A tryptophan, flanked by aspartates and glutamates, stands out on this face of a bacterial acyl carrier protein. Here a nanobody is modelled against that face, one variant at a time. All structures and binding effects are computed estimates that experiments would have to confirm.

Target sequence: MNERNNLSNTSNAANDNVVLADLGTMIREVIGEEWAEDVPIEMETSFAKDLELESIEFVALAERLKEKFGKEVDFAGWLGSMELEQILQLRVGQLVEFIVRCNSASPTA

Starting nanobody: DVQLQASGGGSVQAGGSLRLSCVASQNISRFIVVGWYRQVPGSQRERVALIHRDSAHYAGSVEGRFTISRDNAKNSIYLQMNNLKPEDSAVYYCRAIRRSSYWGQGTQVTVSS

The two are predicted to dock like this:
């Protein structure tokens, strides 16, 4: 019996793309430099390795996340639950998934 | 501190080809984006071709005619320009991006009809 080719067409995948686009905008605004416009921001993008974000930029990002998605997106608490090595390897996609999980637990309306 | 040295410009007739080269003073594999831009006097610098990871991206006006590549062993970025048109005349700049941006000095391309 051939399994059907089940593409990842879940509602989570669609939400991931919308959140990724919003994060891309926020990250470029937080960096605030012209070169950021020419850097693609994708699920695989590393905050430390690819973007080299610094502490002040993470703080600014946390503030923008709270403004956009509400207090339910506790970015600082989420980072605080990680080991340092995990934070240094953090990808944009992991933040996307975190935001989607927070929105599922506390739907906006 | 990264230096980029662009070369390979020149004059050709429409329909001709040129190959631009850009040699970096440091290992180009460390940059998240490398590419070529161009500028005519009085206009803003425009993107021509970029490499991000292993994917090439082109401006619509050059797609199918231009090919960007890089050679990490030679620390070099290339732009092969085929079927050149007068509107491709510009100063071409190479660029490398990692948490900041580095530009080559430019190389003039002139395409006569």
């Amino acid at each position: 019996m051939n399994e059907r080719n089940n593409l990842s067409n879940t509602s989570n995948a669609a939400n991931d793309n919308v959140v990724l686009a919003d994060l891309g905008t926020m990250i470029r605004e937080v960096i605030g430099e012209e070169w950021a416009e020419d850097v693609p921001i994708e699920m695989e993008t590393s905050f430390a390795k690819d973007l080299e974000l610094e502490s002040i930029e993470f703080v600014a990002l946390a503030e923008r996340l709270k403004e956009k998605f509400g207090k339910e997106v506790d970015f600082a608490g989420w980072l605080g639950s990680m080991e340092l090595e995990q934070i240094l390897q953090l990808r944009v996609g992991q933040l996307v998934e975190f935001i989607v999980r927070c929105n599922s637990a506390s739907p906006t309306a | 501190d990264v230096q980029l040295q662009a070369s390979g410009g020149g004059s050709v007739q429409a329909g001709g080809s040129l190959r631009l080269s850009c040699v970096a003073s440091q290992n180009i594999s460390r940059f998240i984006v490398v590419g070529w831009y161009r500028q005519v006097p009085g206009s803003q610098r425009e993107r021509v071709a970029l490499i991000h990871r292993d994917s090439a991206h082109y401006a619509g006006s050059v797609e199918g005619r231009f090919t960007i590549s890089r050679d990490n062993a030679k620390n070099s970025i290339y732009l092969q320009m085929n079927n050149l048109k007068p509107e491709d005349s510009a100063v071409y700049y190479c660029r490398a991006i990692r948490r900041s941006s580095y530009w080559g000095q430019g190389t003039q391309v002139t395409v006569s009809s």

Numbering runs sequentially along each chain, with no antibody scheme. At the outset, the binder's CDR3 covers the target's tryptophan, W35, and its arginines pair with nearby acids. CDR1 rests on target V39 and D50, CDR2 reaches D38, P40 and D50, and framework residues Y37 and R47 also meet target D38. Each variant is built on and compared with the template, meaning the best design so far. Substitutions are always in the binder.

S55R replaces a CDR2 serine that has no steady contact with the target. Computed binding is essentially unchanged, and the template stays. The arginine does form a salt bridge with target E42, but an exposed ion pair may gain little over leaving both charges in water.

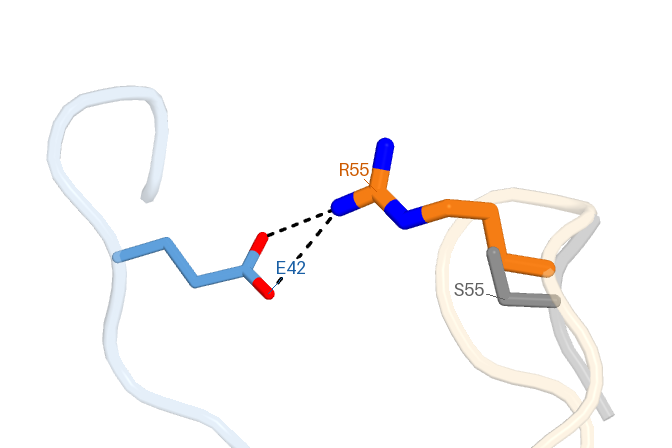
S55R beside target E42, with the old side chain in gray, the new one in orange and the target in blue. Throughout, dashed lines are the polar contacts of just the one model drawn; the text follows the consensus of the predictions, so the two can differ.

Next come H52N and S100G. The CDR2 histidine lies against target P40, while the CDR3 serine only grazes W35. This variant outperforms in silico and becomes the template. Binder N52 still rests on P40 and adds hydrogen bonds to its backbone and to E42, while G100 remains marginal and framework Y37 settles against target D38. The amide's new bonds are a plausible explanation, though neither substitution is tested alone.

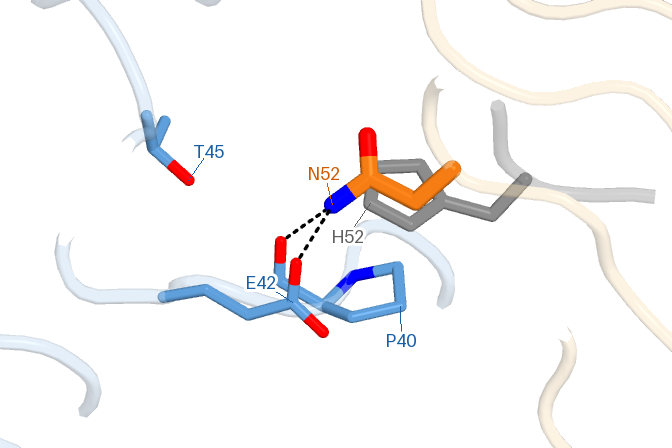
H52N with target P40, E42 and T45.

L50V shortens a CDR2 leucine that now just brushes target D38. The predicted effect is neutral, so the leucine remains. Valine finds no steady partner, and binder Y37 loses its hydrogen bond and packing with D38. Those contacts appear dispensable in this template.

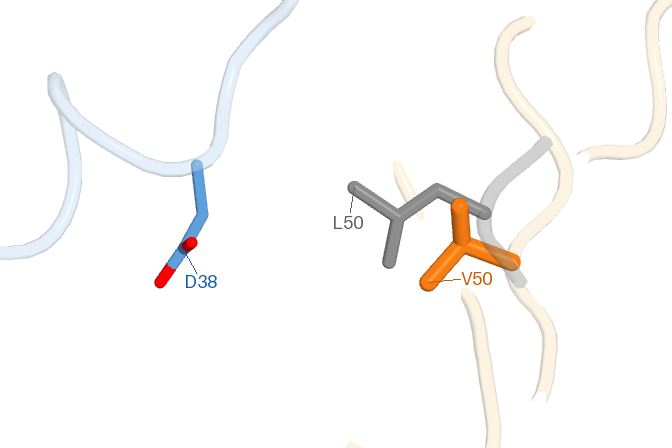
L50V near target D38.

I32Y, N52K and R99H alter all the CDR loops together. Binder I32 sits on target V39 and D50, N52 bonds to P40 and E42, and R99 lies along W35 and E52 while pairing with E54 and E57. The variant underperforms badly in silico, and no reliable complex emerges. Trading arginine for a shorter, mostly neutral histidine amid acids looks costly, but the other substitutions could share the blame.

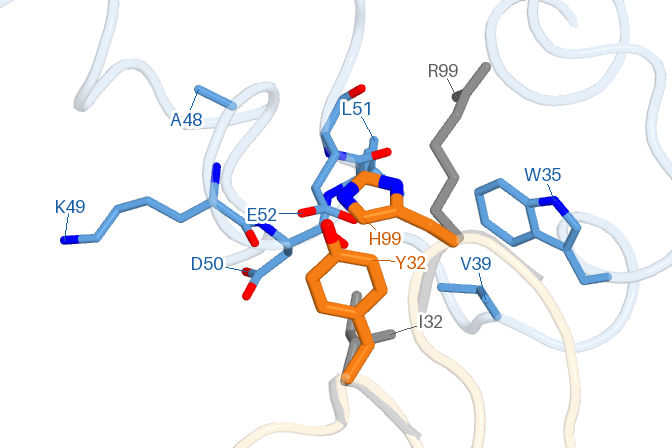
R99H and I32Y laid onto the template's pose, around target W35, V39, D50 and E52.

R98Q and R99Y replace neighboring CDR3 arginines, the first paired with target E52, the second spanning W35, E52, E54 and E57. Computed binding goes down sharply. The model cannot place this variant with confidence, so any explanation is a guess from chemistry: glutamine and tyrosine can donate hydrogen bonds, but neither offsets the target's negative charge.

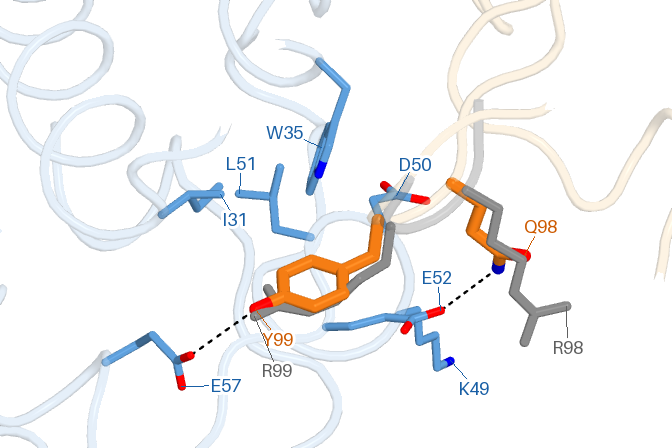
R99Y and R98Q with target residues including W35, E52 and E57.

R98Y and R99K act on the same arginines, with their contacts to target W35, E52, E54 and E57. The predicted effect is negative. Binder Y98 packs against E52 and hydrogen bonds to it in place of the salt bridge. K99 keeps W35, E52 and E54 and bonds to the E52 backbone, but misses E57. Retaining a positive charge may be what preserves the pose, while the lost ion pairs probably account for the decline.

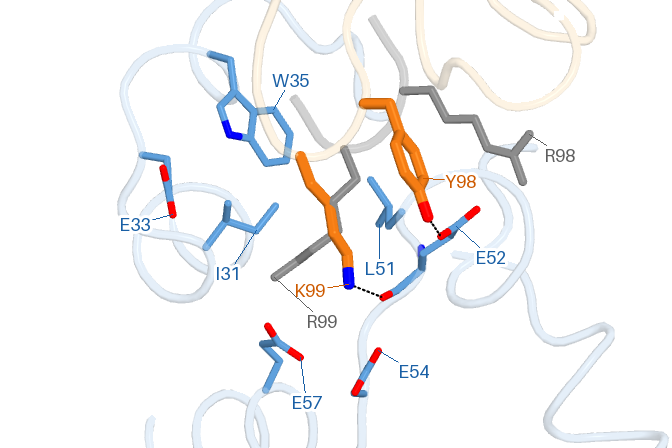
R99K and R98Y among target W35, E52, E54 and E57.

I32P and V33F in CDR1 are combined with S55R. Beforehand, binder I32 contacts target V39 and D50, V33 touches V39, and S55 hardly reaches E42. Computed binding goes up substantially, and all three substitutions enter the template. P32 rests on target D50, F33 spreads across V39, P40 and D50, and R55 pairs with E42. Binder R47 also gains a bond to the D38 backbone, although N52 lets go of P40 and E42. Since S55R alone made little difference earlier, the CDR1 pair is the likelier source of the gain. The aromatic ring may bury more nonpolar surface while proline steadies the loop.

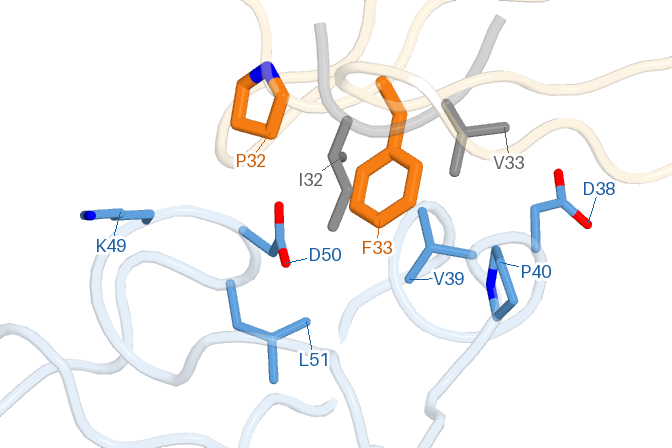
I32P and V33F with target residues including V39, P40 and D50.

P32K puts a lysine where the proline leans on target D50. It underperforms in silico by a wide margin. Binder K32 reaches target W35, D50, L51 and E52 and bonds to the L51 backbone, yet forms no salt bridge. Meanwhile binder F33 loses D50, I97 loses V39 and R99 loses W35. The long side chain seems to crowd out its neighbors, so touching more of the target need not help.

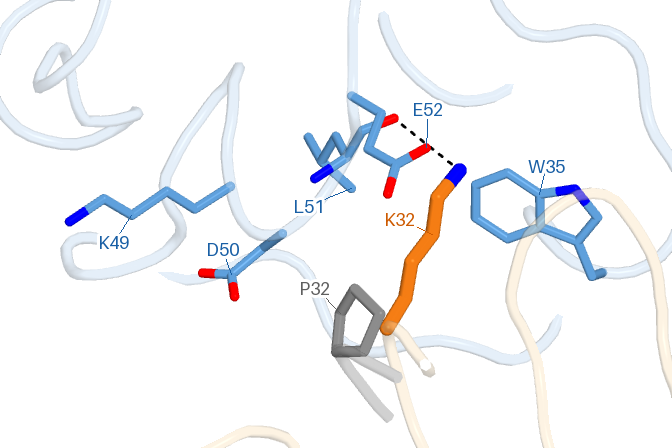
P32K beside target W35, K49, D50, L51 and E52.

L50R, N52L and R53L rework CDR2, where L50 now packs against target V39, and N52 and R53 only skim D50 and K49, respectively. The predicted effect is strongly negative, with no trustworthy binding geometry. Placing a charge against valine and leucines near charged residues may mismatch the surfaces, but the individual effects cannot be separated.

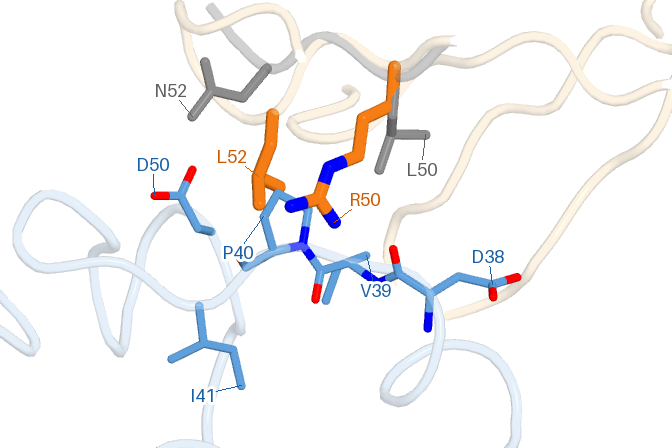
L50R and N52L laid onto the template's pose, near target D38, V39, P40 and D50.

L50Q changes only the leucine that lies against target V39. Computed binding goes down. The glutamine hydrogen bonds to the backbone of target D38, but binder F33 and H57 slip off P40, and Y37 loses its bond to D38. Given that valine was tolerated in an earlier template, this position probably prefers a nonpolar side chain.

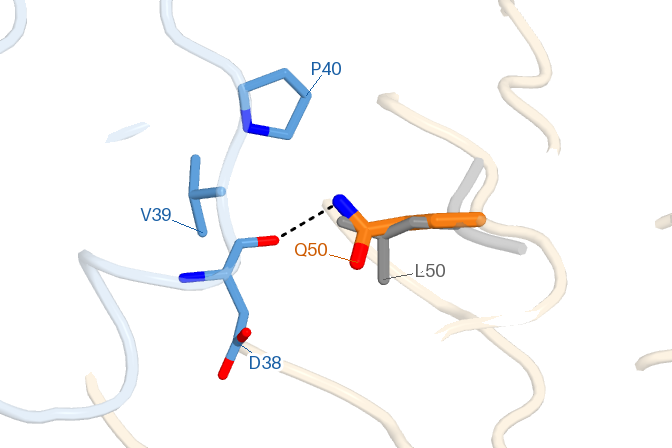
L50Q with target D38, V39 and P40.

P32D, R55H and G100F replace the proline on target D50, the arginine paired with E42 and the glycine at the edge of W35. Here the predicted effect is steeply negative, and the pose becomes uncertain. An aspartate facing D50 should be repelled, though the lost arginine or the added bulk in CDR3 may also matter.

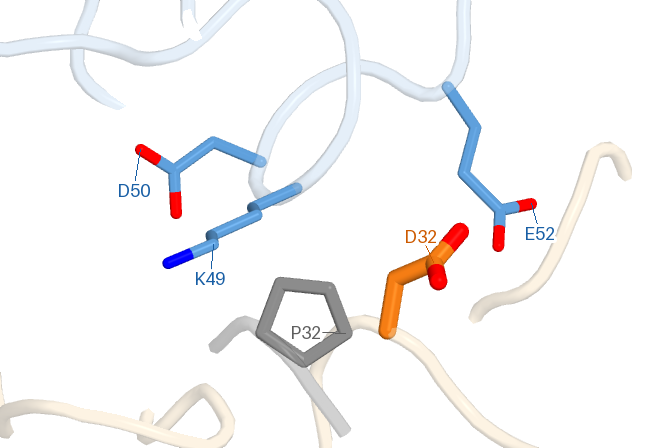
P32D near target K49, D50 and E52.

A56L enlarges a CDR2 alanine that makes no lasting contact with the target. The variant outperforms in silico and takes over as the template. Leucine makes no steady contact either. Elsewhere, binder R53 gains a hydrogen bond to the backbone of target E44, L50 shifts from V39 to P40, and Y37 loses its bond to D38. A subtle reshaping of the loop is possible, but direct contacts do not explain the gain.

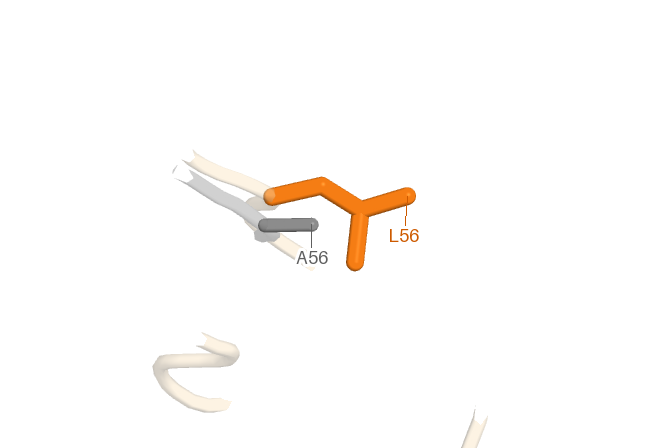
A56L, with no target residue close enough to be drawn.

F33N and R55K exchange the ring covering target V39, P40 and D50 and the arginine that now pairs with E42 and E44. Computed binding goes down a long way. Binder K55 preserves both salt bridges, whereas N33 retains only V39. Hydrogen bonds from binder N52, R53 and H57 to target D50, E44 and E42 also disappear. Losing the aromatic cover is the likelier cause, although the lysine is not cleared.

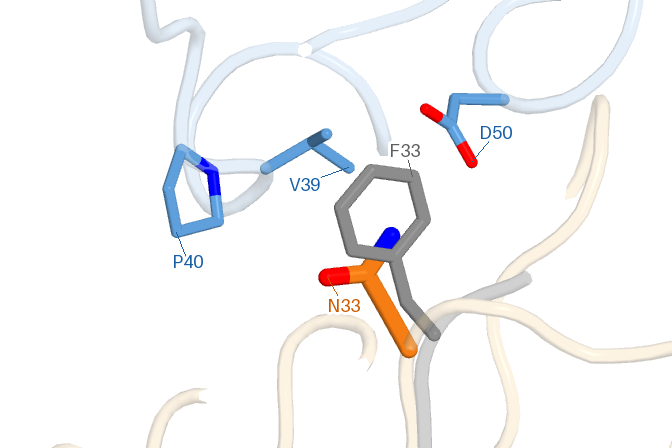
F33N with target V39, P40 and D50.

In R53L with I97N, the outgoing CDR2 arginine pairs with target D50 and bonds to the E44 backbone, and the CDR3 isoleucine nestles against W35 and V39. The variant underperforms severely in silico and has no dependable docked position. Leucine cannot form a salt bridge, and asparagine is a poor match for a hydrophobic patch, so either could be responsible.

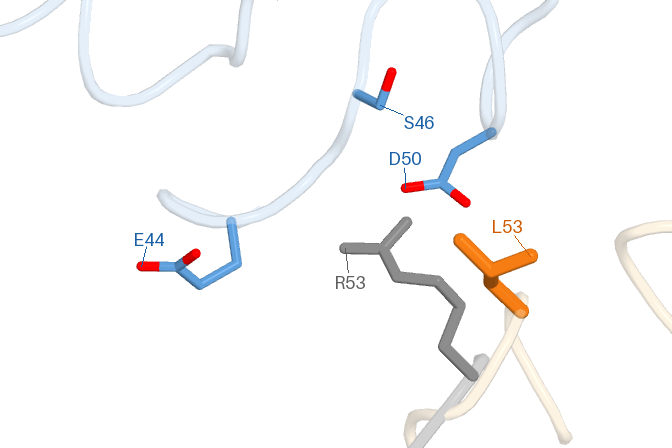
R53L near target E44, S46 and D50.

R53Y, R98Y and G100D replace the arginines paired with target D50 and E52, along with the glycine grazing W35. The predicted effect is large and negative, and the model settles on no convincing complex. Removing two positive charges and adding a negative one probably undermines attraction to this acidic face.

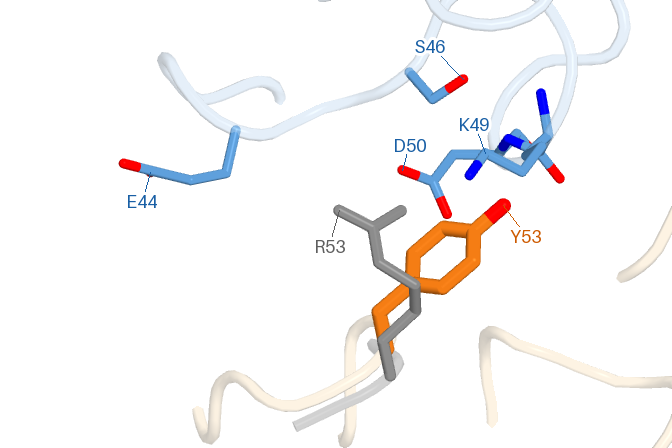
R53Y laid onto the template's pose, beside target E44, S46, K49 and D50.

L50G and R99I remove the leucine on target P40 and the arginine that rests against W35 and E52 and now pairs with E33, E54 and E57. Computed binding goes down drastically, leaving the binder's placement in doubt. Glycine presumably leaves a gap over P40, while isoleucine offers the glutamates no countercharge.

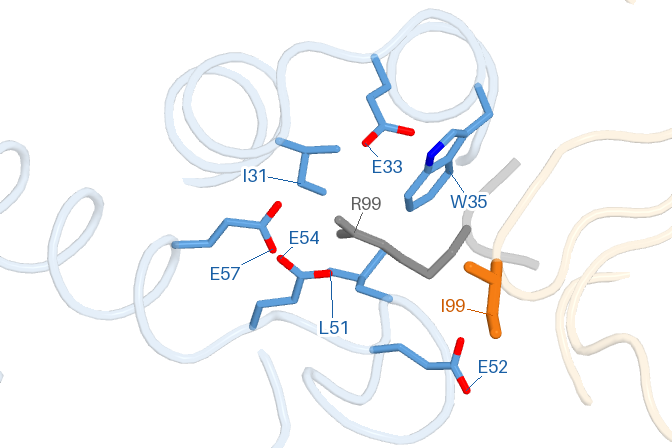
R99I laid onto the template's pose, among target E33, W35, E52, E54 and E57.

P32F and R53F put aromatic rings in place of the proline on target D50 and the arginine linking D50 to the E44 backbone. In silico, the pair underperforms heavily. Binder F32 packs against target K49, D50 and E52, but F53 makes only glancing contact with K49 and D50. Packing against charged residues seems a poor trade for the arginine's polar bonds, and the bulk at position 32 may add to the cost.

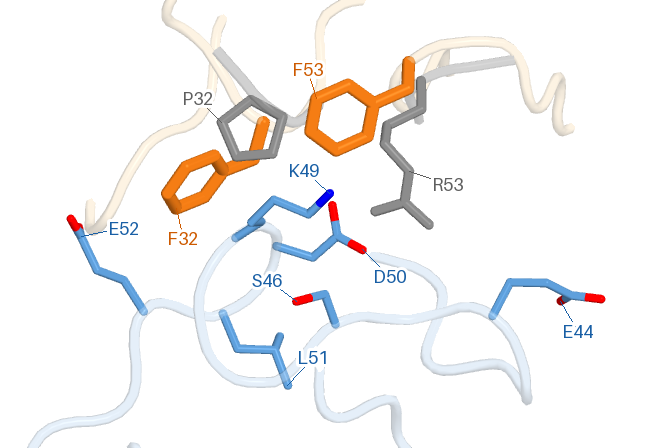
P32F and R53F with target residues including E44, K49, D50 and E52.

The best design overall is the template carrying I32P, V33F, H52N, S55R, A56L and S100G. It far outperforms the starting nanobody in silico, and its interface is confidently modelled.

Final nanobody: DVQLQASGGGSVQAGGSLRLSCVASQNISRFPFVGWYRQVPGSQRERVALINRDRLHYAGSVEGRFTISRDNAKNSIYLQMNNLKPEDSAVYYCRAIRRGSYWGQGTQVTVSS

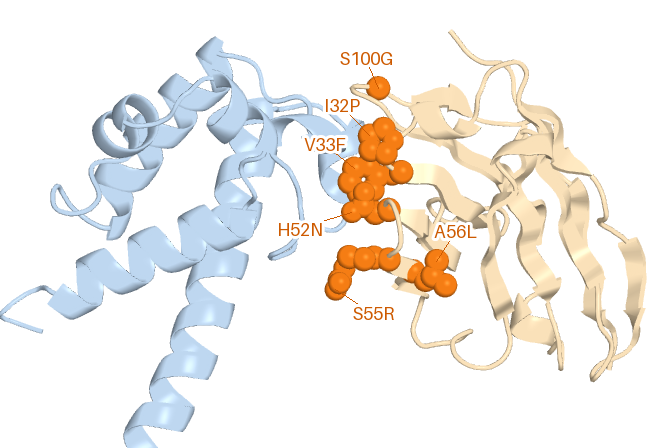
The whole final complex, with the target in pale blue, the binder in pale orange and side chains that differ from the start as orange spheres.

For this target, the predictions favor a hydrophobic center ringed by positive charge. At the center, binder F33 supplies a broad aromatic face for target V39 and P40, with nonpolar L50 on P40 and I97 on W35 and V39. Around them, binder R99 lies against W35 and pairs with target E33, E54 and E57, R98 with E52, R95 with D38, R53 with D50, and R55 with E42 and E44. Binder N52, H57 and R47 add hydrogen bonds to target D50, E42 and the D38 backbone. Position 32 does best with a compact, uncharged residue such as proline, and leucine at 56 appears to help indirectly.

The predictions argue against long or bulky side chains at binder position 32, polar ones at 33, 50 or 97, added acids, and the loss of arginine at 53, 98 or 99. Much of this rests on combined substitutions, with the cleanest warnings coming from P32K and L50Q. Positive charge alone is not enough: it seems to help where it meets a carboxylate without disturbing the packing at the center.